Student: What is the target, and where is its site?

Tutor: It is gp25, a baseplate wedge protein of phage T4. The site spans strands and neighbouring helices, mixing nonpolar and charged side chains.

Student: Here is the target sequence: ANINKLYSDIDPEMKMDWNKDVSRSLGLRSIKNSLLGIITTRKGSRPFDPEFGCDLSDQLFENMTPLTADTVERNIESAVRNYEPRIDKLAVNVIPVYDDYTLIVEIRFSVIDNPDDIEQIKLQLASSNRV

And the starting minibinder, of 94 residues: SAFDNFLEFALDVFDELSDRSRKMAVANLLHKAERNGLSPDEMEARIIRMVREYGDEDYAEPMRQMFEIMIEEYADDPDVVRVGRNALAVLLNQ

Here is the predicted structure of the unmutated complex.
């Protein structure tokens, strides 16, 4: 009864626009969560998909050089391409943070549905925050 | 380009980095230029383009710090020193 009154006051065109915008936002959030999961998951940690994740040795975080950044960038690019098919453009940049034994990782990407819209995530990666 | 993307990324995070990590970021930038086959003149042109486009905004202080590292830490590399000095001169004369 009262619920029927509430729905009858809602503008159908506004409701359509809201659903479209929310669906697009949820799709992008799903992709960003997928990327974070890929990068922060150690290979072998998923028993039914042991190749899922990123194979970065813990000693990479202790002996970082400019070659370390290149290795991490390539490993992340490969993992993303293997496990996130909704990505069109992809660029990965890594800066080692020597004093903290961490890596700052930036991923710039586009979704296949909107290939010219560049999205970005950035995270700080350590051995301790990987699963 | 890969070099331009990295340069922008490095400048964006530079204020958050310690002095040692800033030096590592500059080392990575120079390594990225070498990996992409940029001559010192090509690297200079790309850096100066970034300075002219963004050097009067939030990036001015990170740019100054980056170019000073190039001059000071790479004093034995005349190409790197020249690039750092020329970029700094453009930054300060805007």
């Amino acid at each position: 009864a009262n619920i029927n009154k509430l729905y009858s006051d809602i503008d159908p065109e506004m409701k359509m626009d809201w659903n479209k915008d929310v669906s697009r936002s949820l799709g992008l959030r799903s992709i960003k969560n997928s990327l974070l999961g890929i990068i922060t998951t150690r290979k072998g940690s998923r028993p039914f998909d042991p190749e899922f994740g990123c194979d970065l040795s813990d000693q990479l975080f202790e002996n970082m050089t400019p070659l370390t950044a290149d290795t991490v960038e390539r490993n992340i690019e490969s993992a993303v391409r293997n496990y996130e098919p909704r990505i069109d453009k992809l660029a990965v940049n890594v800066i080692p943070v020597y004093d903290d034994y961490t890596l700052i990782v930036e991923i710039r990407f586009s979704v296949i549905d909107n290939p010219d819209d560049i999205e970005q995530i950035k995270l700080q990666l350590a051995s301790s925050n990987r699963v | 380009s890969a070099f331009d993307n990295f340069l922008e990324f490095a400048l964006d995070v530079f204020d958050e980095l310690s002095d040692r990590s800033r030096k590592m970021a500059v080392a990575n930038l120079l390594h990225k230029a070498e990996r992409n086959g940029l001559s010192p003149d090509e690297m200079e042109a790309r850096i100066i383009r970034m300075v002219r486009e963004y050097g009067d905004e939030d990036y001015a202080e990170p740019m100054r710090q980056m170019f000073e590292i190039m001059i000071e830490e790479y004093a034995d590399d005349p190409d790197v020193v020249r690039v750092g000095r020329n970029a700094l001169a453009v930054l300060l004369n805007q």

Tutor: The binder's first helix lies against the target's strands, while its second reaches target Pro66, Asp70 and Tyr98. All structures and binding effects here are model predictions, so experiments might disagree.

Student: How does Asp12Glu/Leu17Met/Met24Gln fare?

Tutor: It ranks far worse than the start, with no reliable pose. Binder Asp12 had paired with target Lys122, Leu17 grazed the strands, and Met24 lay against target Thr65, Pro66 and Pro96. Polar glutamine may suit those prolines poorly, but no change is isolated.

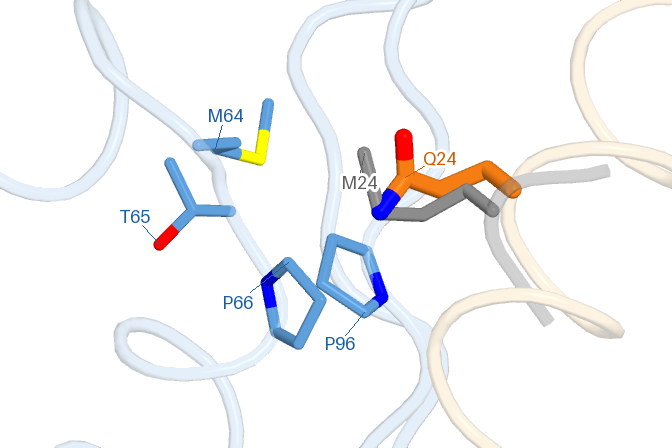
Met24Gln, with the old side chain gray, the new one orange, and target Thr65, Pro66 and Pro96 blue. Here and below, any dashes link polar atoms that lie close in one sampled model; only those that persist from model to model count as bonds in the text.

Student: What about Asn5Ser/Arg20Glu?

Tutor: It ranks about the same, so the start remains the working design. Binder position 5 shifts its hydrogen bond from target Arg108 to Asn93. Binder Glu20 gives up arginine's contacts with target Tyr98 and Asp99, suggesting they are dispensable or compensated elsewhere.

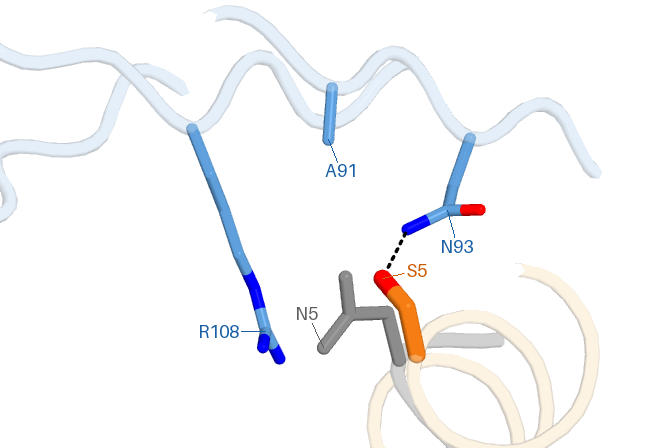
Asn5Ser beside target Ala91, Asn93 and Arg108.

Student: And Phe6Ile/Ser21Leu?

Tutor: This variant is predicted to bind far worse, and its placement is uncertain. Binder Phe6 had covered target Asn93 and Ile95, while Ser21 hydrogen-bonded to the backbone of target Tyr98. Leucine's side chain cannot make that bond, though losing the ring could also matter.

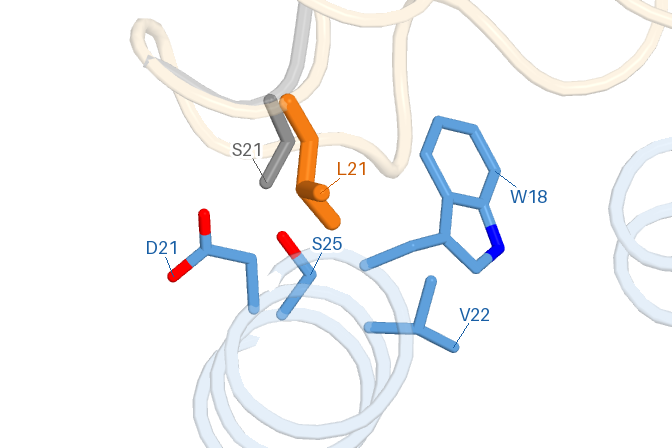
Ser21Leu near target Trp18, Asp21 and Val22, with the old binder laid onto the new pose.

Student: What does Asp15Glu/Glu16Ser do?

Tutor: It ranks slightly better and becomes the working design. Neither first-helix position touches the target steadily, before or after, so contacts don't explain the gain.

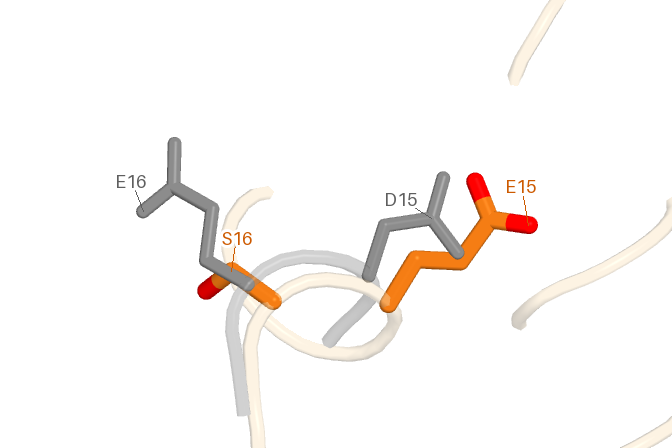
Asp15Glu/Glu16Ser, with no target residue close enough to draw.

Student: How about Glu8Tyr/Phe9Tyr?

Tutor: It underperforms badly in silico, leaving no trustworthy pose. Binder Glu8 had formed a salt bridge with target Arg108, and Phe9 nestled among target Asn93, Val94, Ile95, Ile104 and Glu106. Removing the charge or burying a hydroxyl could each be costly.

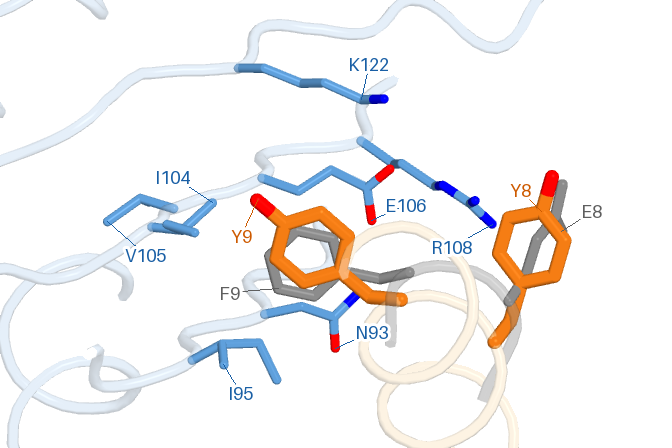
Glu8Tyr/Phe9Tyr with target Ile95, Ile104, Glu106 and Arg108.

Student: What happens with Phe6Arg/Met24Ile/His31Met?

Tutor: It ranks worse. Binder Arg6 gains a salt bridge to target Glu73 but leaves Ile95. Binder Ile24 touches target Pro96 instead of Pro66 and Tyr98, and binder Met31 meets target Leu67, losing histidine's Pro66 contact and Asp70 hydrogen bond. The new contacts apparently fail to repay those losses.

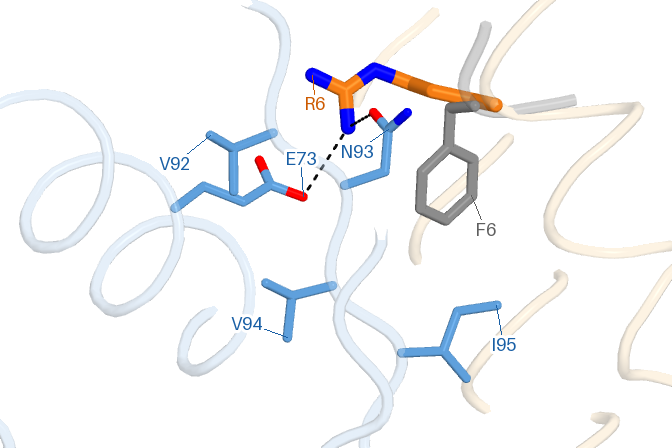
Phe6Arg with target Glu73, Asn93 and Ile95.

Student: And Arg20Glu/Ser21Asn?

Tutor: Predicted binding is essentially unchanged, and the variant isn't kept. Binder Asn21 preserves the bond to target Tyr98's backbone and adds contacts with Val97 and Asp99. That may offset binder position 20 leaving target Tyr98.

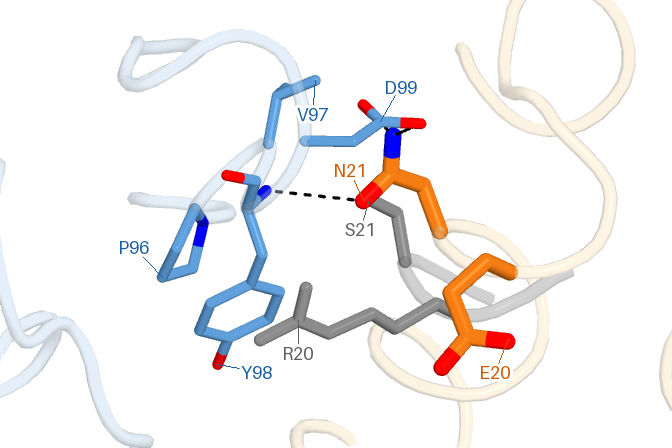
Arg20Glu/Ser21Asn beside target Val97, Tyr98 and Asp99.

Student: Where does Phe9Asn/Ala10Arg/Ser21Trp land?

Tutor: It is expected to be a far weaker binder, with no dependable pose. The binder loses Phe9's ring and Ser21's hydroxyl, while a long, charged arginine replaces an alanine that just brushed target Ile95. Any of these could be responsible.

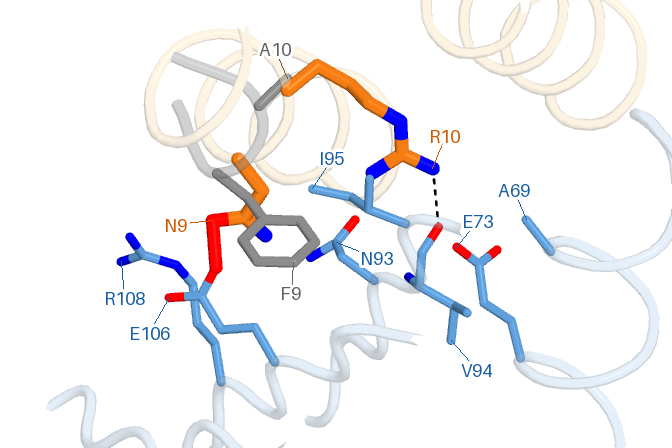
Phe9Asn/Ala10Arg with target Asn93, Val94, Ile95 and Glu106.

Student: What about Leu38Ile?

Tutor: It ranks about level, so the working design stays. This binder loop position makes no lasting target contact with either side chain.

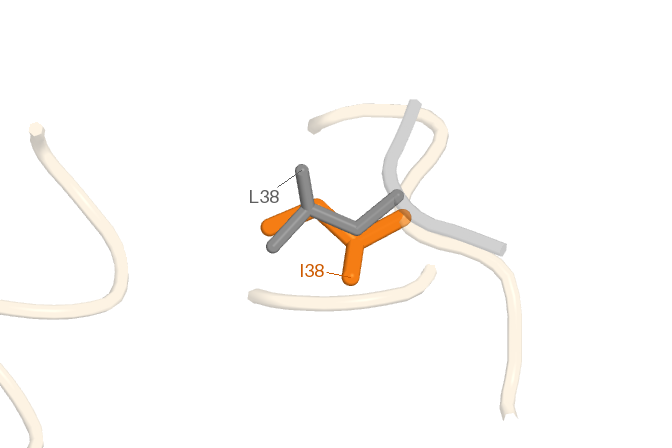
Leu38Ile, with no target residue near enough to show.

Student: And Asn28Ile/Leu38Ile/Asp58Glu?

Tutor: It outperforms the working design by a wide margin in silico and replaces it. On the binder's second helix, Asn28 touched target Pro66; isoleucine reaches Ala69 too, a good nonpolar match. Binder Leu17 also settles against target Ile95, and Ser21 bonds to target Pro96's backbone. Ile28 is the likeliest cause, since both loop changes lack steady target contacts and Leu38Ile alone was neutral, but Asp58Glu cannot be excluded.

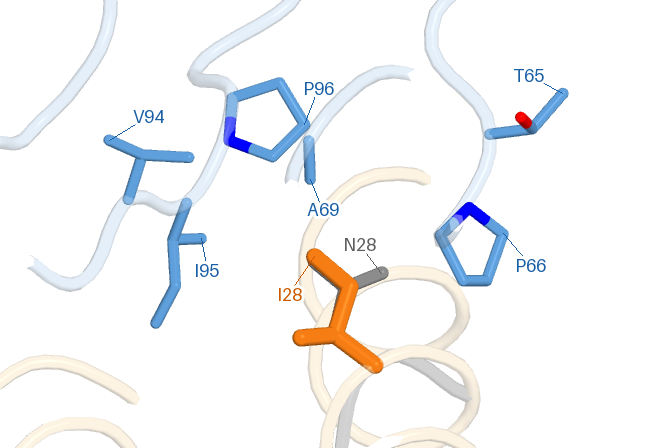
Asn28Ile with target Pro66, Ala69 and Pro96.

Student: How does Asn5Glu do?

Tutor: It is predicted to bind slightly better and is carried forward. Binder Glu5 still rests against target Arg108, though asparagine's hydrogen bonds are gone. Charge attraction may help, but no salt bridge appears.

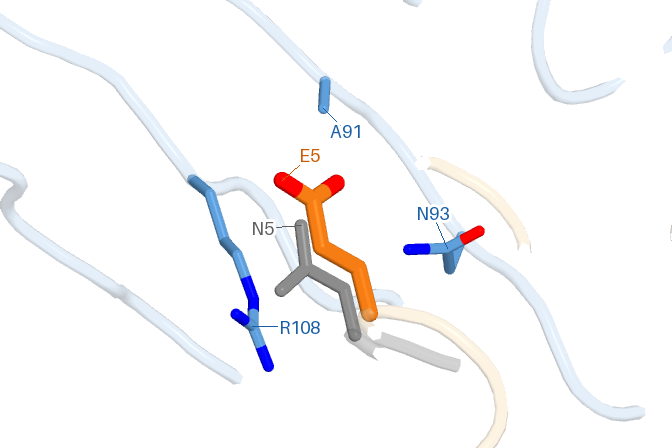
Asn5Glu beside target Ala91, Asn93 and Arg108.

Student: What comes of Ser21Asn/His31Asn?

Tutor: It underperforms in silico. Binder position 21 moves its hydrogen bond from target Pro96's backbone to Tyr98's. Binder Asn31 keeps target Pro66 but loses the bond to Asp70. Because Ser21Asn was tolerated earlier, albeit in another combination, suspicion falls on His31Asn.

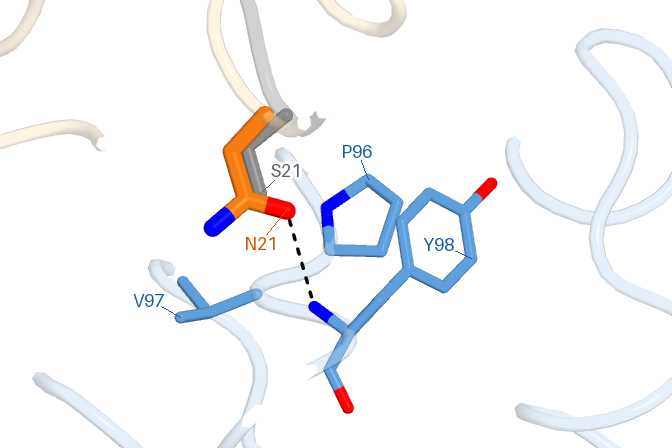
Ser21Asn beside target Pro96, Val97 and Tyr98.

Student: And Arg20Trp?

Tutor: A weaker binder is expected. Arginine leaned on target Tyr98, and tryptophan adds Met64 and Pro96. However, binder Val13 loses target Ile104 and binder Met24 loses target Tyr98, so the bulky ring may disturb the fit elsewhere.

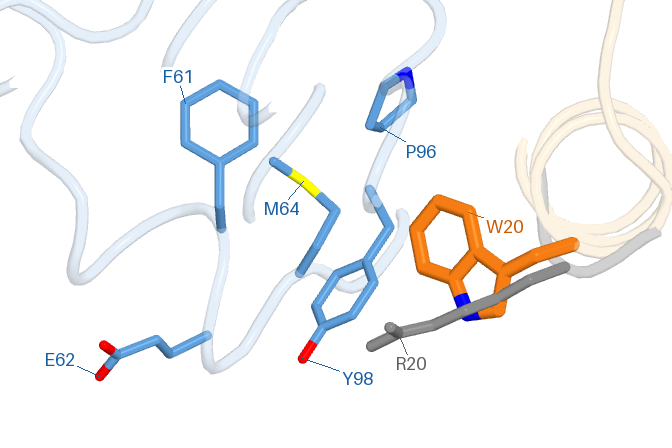
Arg20Trp with target Met64, Pro96 and Tyr98.

Student: How does Arg20Met/His31Phe compare?

Tutor: It ranks far worse and cannot be placed with confidence. Binder Arg20 had touched target Tyr98, and His31 bonded to target Asp70. Phenylalanine cannot supply that bond, a plausible cost, though Arg20Met may contribute.

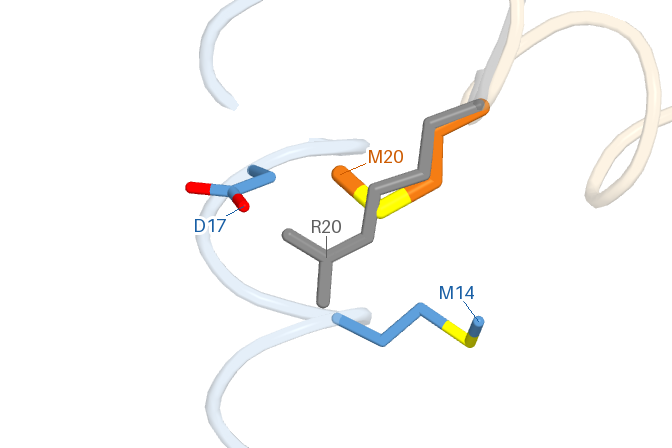
Arg20Met near target Met14 and Asp17, with the old binder laid onto the new pose.

Student: Which design is best overall?

Tutor: The one carrying Asn5Glu/Asp15Glu/Glu16Ser/Asn28Ile/Leu38Ile/Asp58Glu, which ranks far better than the start and has a confidently predicted interface: SAFDEFLEFALDVFESLSDRSRKMAVAILLHKAERNGISPDEMEARIIRMVREYGDEEYAEPMRQMFEIMIEEYADDPDVVRVGRNALAVLLNQ

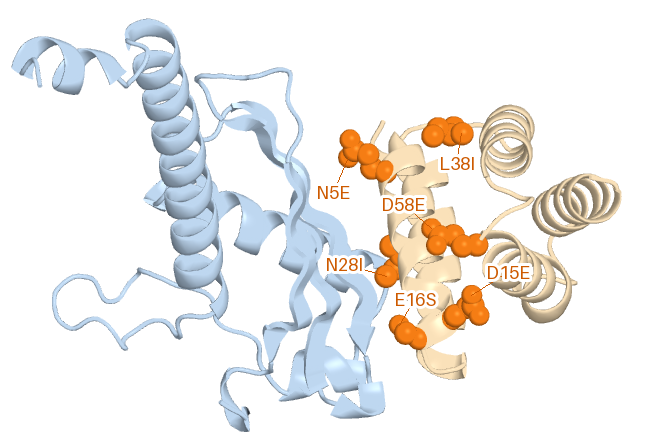
The final complex, with the target pale blue, the binder pale orange and side chains differing from the start as orange spheres.

Student: So what does this target want from a binder?

Tutor: The predictions favor a nonpolar centre: binder Phe6 and Phe9 on the strands around target Ile95, binder Met24 across target Pro66 and Pro96, and binder Ile28 against target Pro66 and Ala69.

Around it they favor matched polar groups. Binder Glu5 and Glu8 face target Arg108, and Asp12 faces target Lys122. Binder Lys32 and Arg35 pair with target Glu73 and Asp70. A small polar side chain at binder position 21 bonds to the target's backbone, and binder His31 bonds to target Asp70.

They argue against replacing binder Phe6, Phe9, Met24 or His31, or putting large nonpolar residues at 21, although that evidence comes from combined changes. Tryptophan at binder position 20 is disfavored on its own, even though it touches more of the target.